# Shaping a minibinder for a Solibacillus DUF4440 protein

The target is a DUF4440 domain-containing protein from Solibacillus.

Target sequence: MTALNNQFLLLEQQLMYYKKEDFISLLSEDFLEYGSSGGIMDKPFLLKEITNAGIEESLFTVADFQAIAIADRIVQTRFVTTNRTNGNSQNQNRSSLWRNENGSWRMFFHQGTPIK

Starting binder: DLRRRVDELLERASIFEQRFFEDLEEALSGEYGDRAEAALEAYERGDDRLDELIAALPPEIRGGVRLYVAYEDRRRER

The predicted pose of the binder on its target:
């Protein structure tokens, strides 16, 4: 498991606790998520509507994690999540794009695809 | 029927949207269920009081209702 994989695994997992300070620090101002349901989430909506408290335990387990430097200052992550919420177990293939902005890595895109 | 639609959204949710739809699903089953449902019904009939009904909800529920509205608007435009 590479140092790059470890670095970005920790960053992706940090966002899975839904803490507002993590969204502020780890999302680019132009962040978008294409939802599996066909909707789109952006950073202004997320920051306006999310509560500060977050959650104590991640809803997801992560498998098959890979971080790939696809260009200068651009990393793509690829991984599988299993959602562990009560009664709604599902797996998704996921990909994120991260950009280094003045020495800080910030996610600017995320998309998941449900696995049947 | 509204509960089933929320469950469908939650089942297909991406990472960042999931928290909102979980809060909405829980709200529909809890003490604010009637008020959350009233806001969703106001959306369905095009009621111009929708913003007031949303603002009257606890803060932790508002985001889920607003996200539901935004997503349904997008789906119906296609």
């Amino acid at each position: 498991m590479t140092a790059l994989n470890n670095q970005f695994l920790l960053l992706e997992q940090q966002l899975m606790y839904y803490k507002k300070e993590d969204f502020i620090s780890l999302l680019s101002e132009d962040f978008l998520e294409y939802g599996s349901s066909g909707g789109i989430m952006d950073k202004p909506f997320l920051l306006k509507e999310i509560t500060n408290a977050g959650i104590e335990e991640s809803l997801f387990t992560v498998a098959d994690f890979q971080a790939i430097a696809i260009a200068d200052r651009i990393v793509q992550t690829r991984f599988v999540t299993t959602n562990r919420t009560n009664g709604n177990s599902q797996n998704q293939n996921r990909s994120s794009l991260w950009r280094n902005e003045n020495g800080s890595w910030r996610m600017f895109f995320h998309q998941g695809t449900p696995i049947k | 029927d509204l509960r089933r639609r929320v469950d469908e959204l939650l089942e297909r949710a991406s990472i960042f949207e999931q928290r909102f739809f979980e809060d909405l699903e829980e709200a529909l089953s809890g003490e604010y269920g009637d008020r959350a449902e009233a806001a969703l019904e106001a959306y369905e009939r095009g009621d111009d009081r929708l913003d007031e009904l949303i603002a009257a909800l606890p803060p932790e529920i508002r985001g889920g209702v607003r996200l539901y509205v935004a997503y349904e608007d997008r789906r119906r435009e296609r």

All structures and outcomes here are computed, and none has been confirmed by experiment.

## Helix 5

The binder's Ala70 has no steady contact with the target. Should the Ala70→Arg mutant bind worse than the starting design?

Prediction: No, it should bind better. Arg70 forms a salt bridge with the target's Asp42 and rests against its Phe45, probably helping by reaching partners too distant for alanine. The swap is kept.

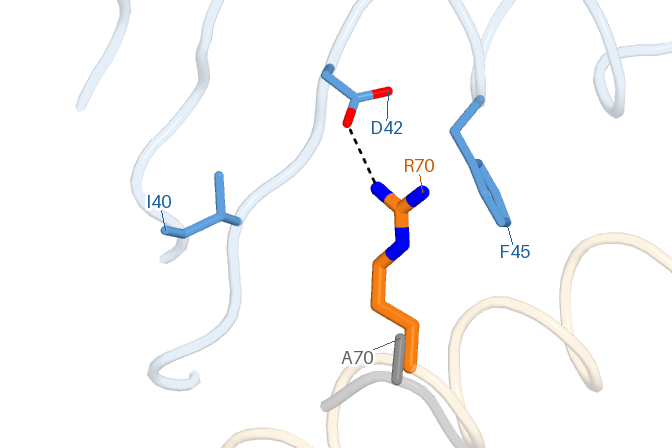
Ala70→Arg, with the old side chain in gray, the new one in orange, and target Ile40, Asp42 and Phe45 in blue. These views use one predicted model apiece and draw its polar contacts as dashes; some don't hold up in repeat predictions, and the text doesn't count them.

The binder's Leu67 lies against target Met41 and Phe45. Is binding preserved in the Leu67→Tyr mutant?

Prediction: No, it is reduced. Tyrosine touches the same residues, but binder Tyr71 loses contact with target Ile40. A bulkier, more polar side chain may fit this greasy patch less well, and leucine stays.

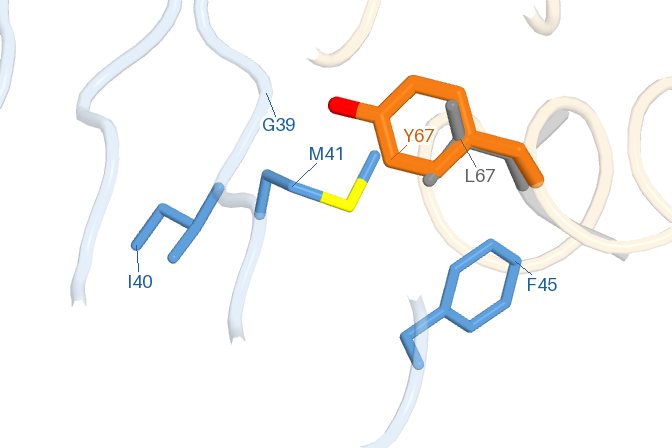
Leu67→Tyr beside target Gly39, Ile40, Met41 and Phe45.

The binder's Arg66 leans on target Phe45 and forms a salt bridge with target Glu49. If we introduce Arg66→Lys, does binding go down?

Prediction: No, it holds steady. Lysine keeps both interactions, though it sits near the like charge of target Lys48. Either positive side chain seems to serve, and arginine is retained.

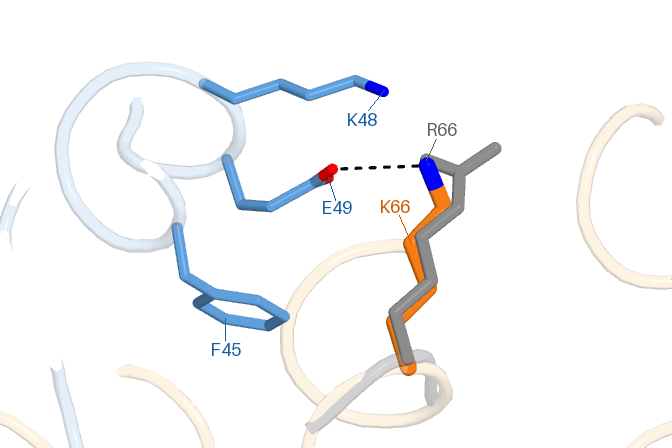
Arg66→Lys with target Phe45, Lys48 and Glu49.

## The loop after helix 1

The binder's Ala13 makes a backbone hydrogen bond to target Gln92. Is Ala13→Tyr a downgrade from the best design so far?

Prediction: Yes, a large one. The bond survives and the backbone also bonds to target Ser36, so the contacts do not explain the loss. Perhaps the loop cannot comfortably carry a larger side chain. The swap is dropped.

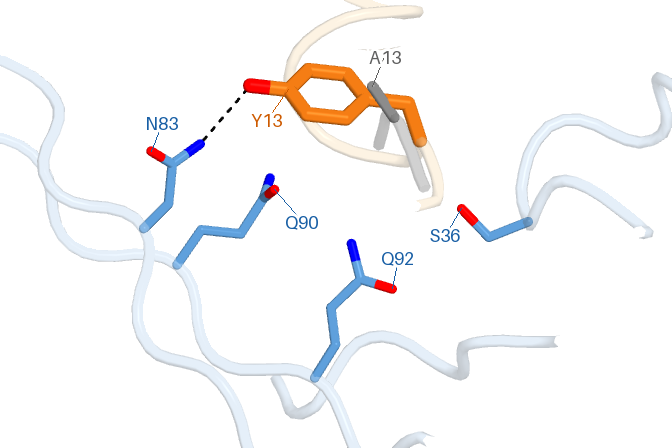
Ala13→Tyr among target Ser36, Asn83, Gln90 and Gln92.

The binder's Ser14 touches target Glu33 and hydrogen-bonds to the backbone of target Ser36. Does Ser14→Trp improve, impair or maintain binding?

Prediction: It likely impairs binding severely. Tryptophan lies against target Glu33 and Arg94, but the serine's bond is gone, as are the backbone bonds from binder Phe16 and Glu17 to target Glu33. The large ring probably pries this stretch away, so serine stays.

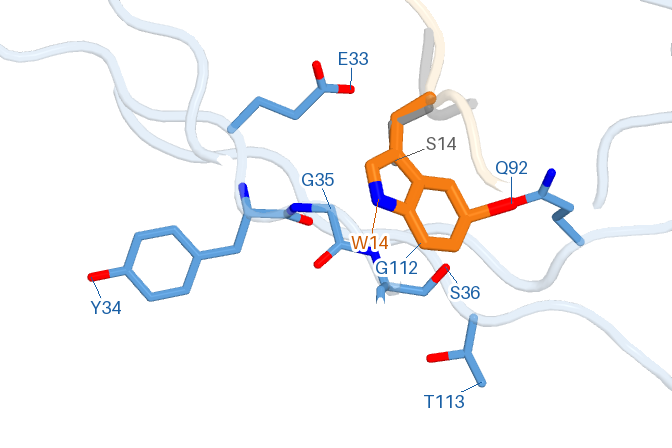
Ser14→Trp near target Glu33, Tyr34, Gly35 and Ser36.

Return to the binder's Ala13 and its backbone bond to target Gln92. Should Ala13→Gln bind worse than the best design so far?

Prediction: Yes, it should bind worse. Glutamine keeps that bond, adds a backbone bond to target Arg94 and touches target Asn83. However, binder Ser14 and Ile15 lose their packing against target Glu33 and Phe79, respectively. The extra bulk may unsettle the loop, and alanine remains.

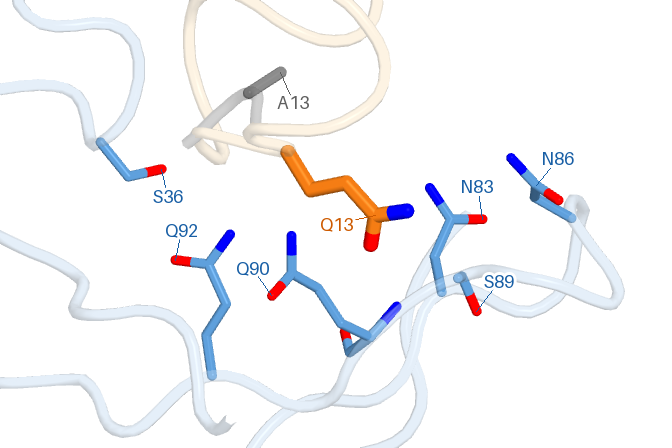
Ala13→Gln with target Ser36, Asn83, Gln90 and Gln92.

## Helix 2 and the residues leading into it

The binder's Glu22 only grazes target Leu59 and Thr85, and its terminal Arg78 has no lasting contact. Is binding preserved with Glu22→Ser and Arg78→Gln together?

Prediction: It is preserved and improved. Ser22 just brushes target Leu59, and Gln78 finds no steady partner. The contacts offer no explanation, and neither swap can be credited alone. Both are carried forward.

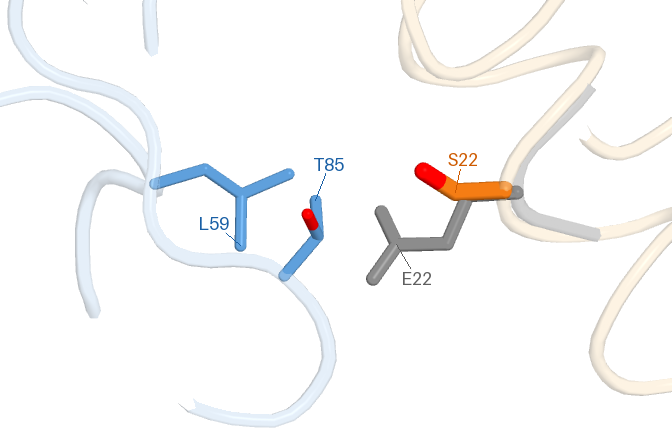
Glu22→Ser beside target Leu59 and Thr85.

The binder's Glu17 bonds through its backbone to target Glu33, despite their like charges, while its Phe20 nestles among target Met41, Phe45, Leu46, Glu49 and Ile50. If we introduce Glu17→Lys and Phe20→Leu, does binding go down?

Prediction: Yes, it drops sharply. The mutant cannot be placed reliably on the target, so its contacts are unknown. Leucine may underfill the ring's largely hydrophobic site, but the charge reversal could also be responsible. Neither swap is kept.

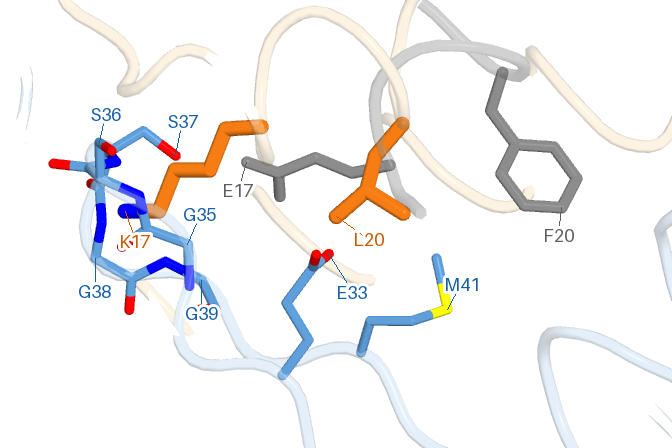
Glu17→Lys and Phe20→Leu laid onto the earlier design's pose, near target Glu33, Ser36, Gly39 and Met41.

The binder's Ala13 still offers its backbone to target Gln92. Should we consider Ala13→Ile a downgrade?

Prediction: Yes, a steep one. The bond persists, while farther off binder Arg66 stops packing against target Glu49. These contacts hardly account for so large a loss, but it fits the idea that this position needs a small residue. Alanine stays.

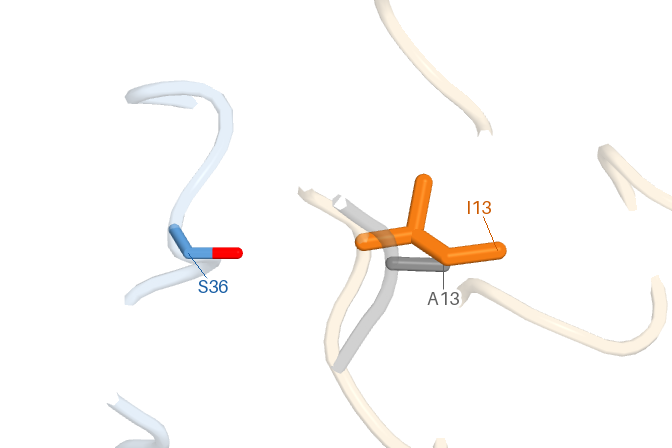
Ala13→Ile next to target Ser36.

## The end of helix 1

The binder's Arg12 rests on target Ser36 and makes a backbone hydrogen bond to it. Does Arg12→Phe improve, impair or maintain binding?

Prediction: It likely maintains binding. Phenylalanine keeps those contacts and also touches target Ser37 and Pro114, to no clear benefit. The backbone may matter more than the side chain here, and the swap is not adopted.

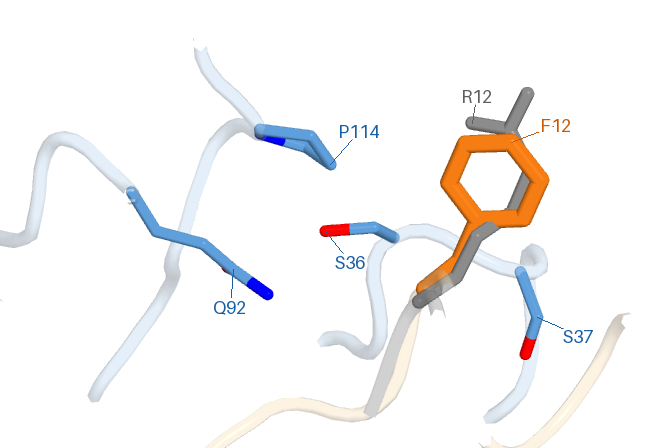
Arg12→Phe with target Ser36, Ser37, Gln92 and Pro114.

Suppose the binder's Arg12, bonded to and lying against target Ser36, changes shape but keeps its charge. Should Arg12→Lys bind worse?

Prediction: No, about the same. Lysine holds the backbone bond and touches target Ser36 and Ser37, again suggesting a tolerant position. Arginine remains.

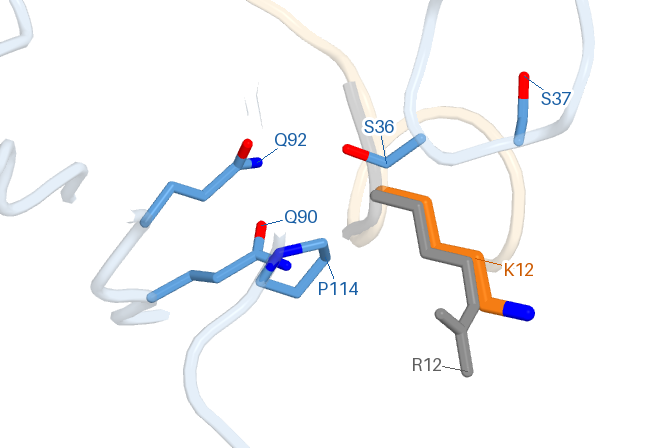
Arg12→Lys near target Ser36, Ser37, Gln90 and Pro114.

## Farther along helix 5

The binder's Arg74 hydrogen-bonds to the backbone of target Gly38 and lies along target Ile40. Is binding preserved in the Arg74→Val mutant?

Prediction: No, it is reduced. Valine only skims target Gly38. Its side chain cannot donate a hydrogen bond and seems too short to reach the isoleucine, so arginine stays.

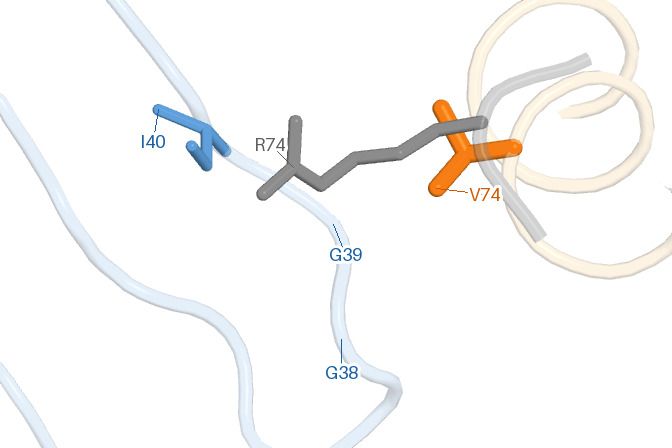
Arg74→Val beside target Gly38, Gly39 and Ile40.

The binder's Tyr71 covers target Gly39 and Ile40. If we introduce Tyr71→Asn, does binding go down?

Prediction: Yes, it drops. Asparagine hydrogen-bonds to target Ser37 but gives up the packing. Glycine leaves the backbone exposed for a flat ring to lie on, and a small polar group is probably a poor substitute. Tyrosine is retained.

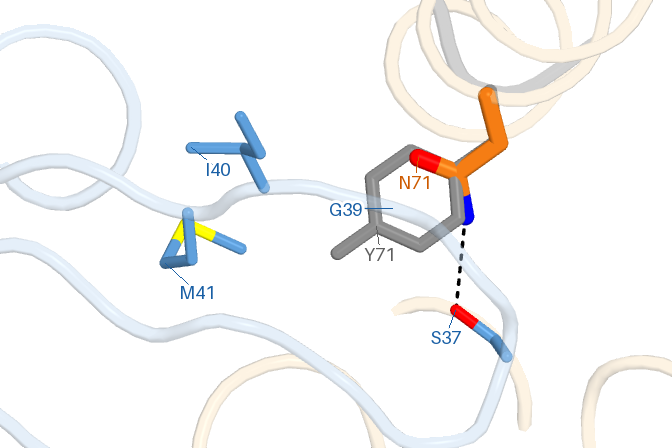
Tyr71→Asn with target Ser37, Gly39, Ile40 and Met41.

## Helix 2 and its neighbouring loop

The binder's Glu17 makes a backbone bond to target Glu33, with their negative charges close together. Is Glu17→Asn a downgrade from the best design so far?

Prediction: No, essentially a lateral move. Asparagine keeps the bond and removes the like charge, and binder Ser14 gains hydrogen bonds to target Glu33 and Arg94. The repulsion apparently costs little, and glutamate stays.

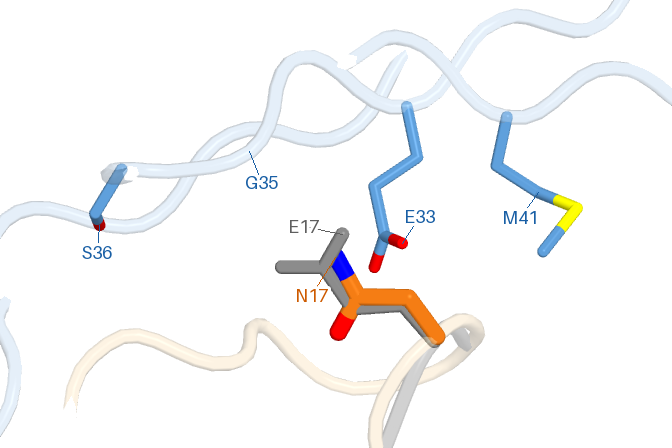
Glu17→Asn near target Glu33, Gly35, Ser36 and Met41.

The binder's Ala13 has its backbone bond to target Gln92, and its Arg19 lies against target Tyr18 and Ile50. Do Ala13→Asn and Arg19→Met together improve, impair or maintain binding?

Prediction: They likely impair it greatly. Asn13 adds hydrogen bonds to target Asn83, Gln90 and Arg94, while Met19 trades target Ile50 for Ile55. Binder Ser14 and Glu17 lose contacts with target Glu33, and binder Ile15 leaves target Phe79. The earlier mutants make position 13 the suspect, though the effects cannot be separated. Both swaps are discarded.

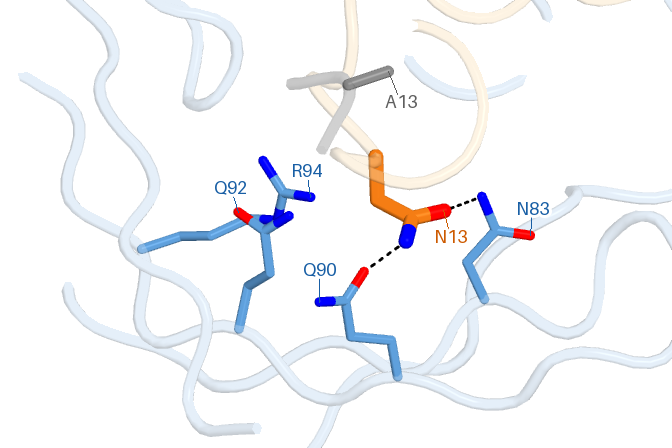
Ala13→Asn among target Asn83, Gln90, Gln92 and Arg94.

The binder's Phe16 fills a pocket of target Leu15, Phe23, Leu27, Phe31, Glu33, Met107 and His110, with a backbone bond to that glutamate. Should Phe16→Trp bind worse?

Prediction: Yes, far worse. Tryptophan bonds to the backbone of target Leu15 and reaches target Tyr18, but loses both the contact with target Leu27 and the backbone bond to target Glu33. The larger ring probably cannot seat itself the same way, so phenylalanine stays.

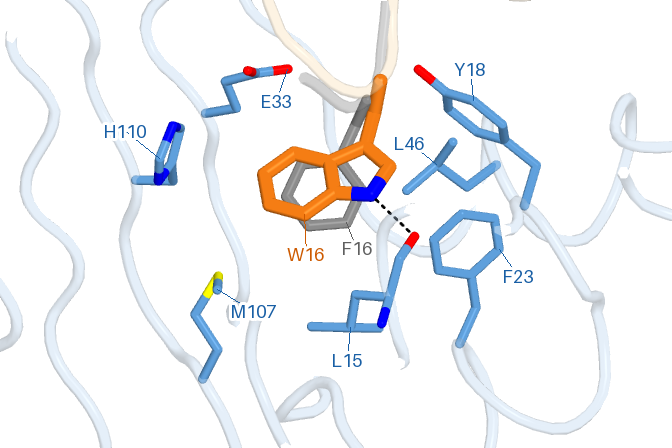
Phe16→Trp with target Leu15, Tyr18, Phe23, Glu33, Met107 and His110.

The binder's Ile15 touches target Met16, Phe60, Phe79, Arg94 and His110, and its backbone bonds to target Tyr18 and Glu33. Is binding preserved in the Ile15→Trp mutant?

Prediction: It is preserved and improved. With the backbone bonds intact, tryptophan gives up target Phe79 and Arg94 and spreads onto target Glu12, Leu15, Tyr18 and Met107. This mostly hydrophobic hollow seems to have room that a broad ring fills better. The swap is kept.

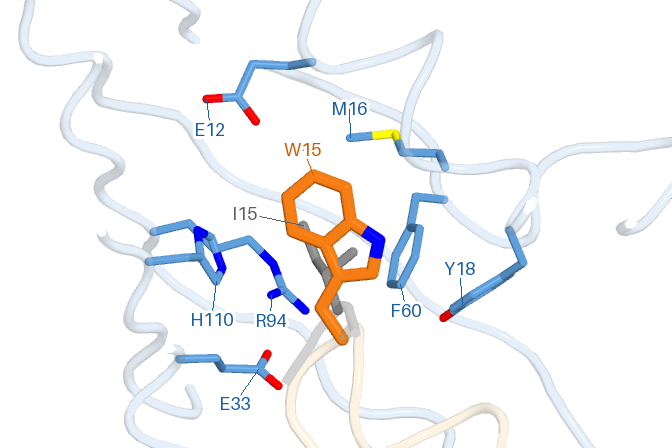
Ile15→Trp among target Glu12, Met16, Tyr18, Phe60 and His110.

The binder's Asp23 has no regular partner on the target. If we introduce Asp23→Asn, does binding go down?

Prediction: No, it holds steady. Asparagine finds no partner either, which probably explains why the charge matters little. Aspartate remains.

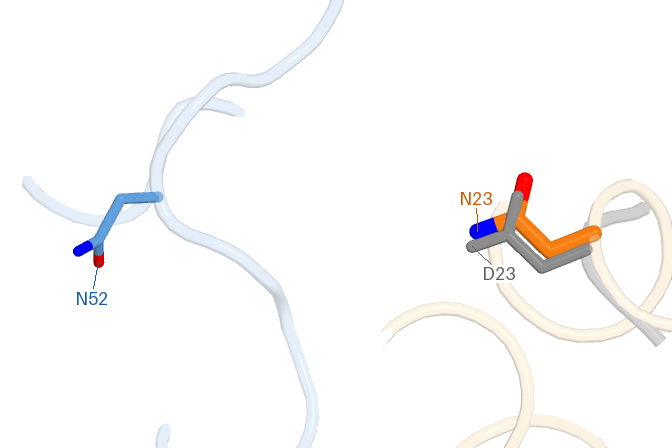
Asp23→Asn with target Asn52.

## What the target wants from a binder

The best design overall carries Ile15→Trp, Glu22→Ser, Ala70→Arg and Arg78→Gln, and it is predicted to bind far better than the starting one.

Final binder: DLRRRVDELLERASWFEQRFFSDLEEALSGEYGDRAEAALEAYERGDDRLDELIAALPPEIRGGVRLYVRYEDRRREQ

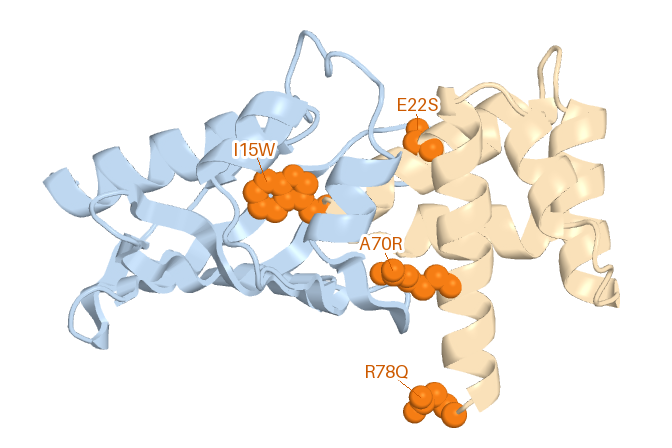
The whole final complex, with the target in pale blue, the binder in pale orange and the changed side chains as orange spheres.

The predictions favor an aromatic core on the binder, with each ring matched to its site: tryptophan at 15 and the smaller phenylalanine at 16. Phenylalanine at 20 also looks worth keeping, though it is never changed alone. Alongside these, they favor a small alanine at 13 and serine at 14, probably so that the backbone of binder residues 15 to 17 can settle against target Glu33.

On the binder's helix 5, they favor a positive side chain at 66 facing target Glu49, leucine at 67, arginine at 70 facing target Asp42, tyrosine at 71 over target Gly39 and Ile40, and arginine at 74 reaching target Gly38. Binder positions 12 and 23 appear tolerant, position 17 accepts asparagine, and the joint gain from positions 22 and 78 remains unexplained.

The modelled outcomes argue against adding bulk at binder positions 13, 14, 16 or 67, against shortening 71 or 74, and against accepting a new hydrogen bond at the cost of existing packing.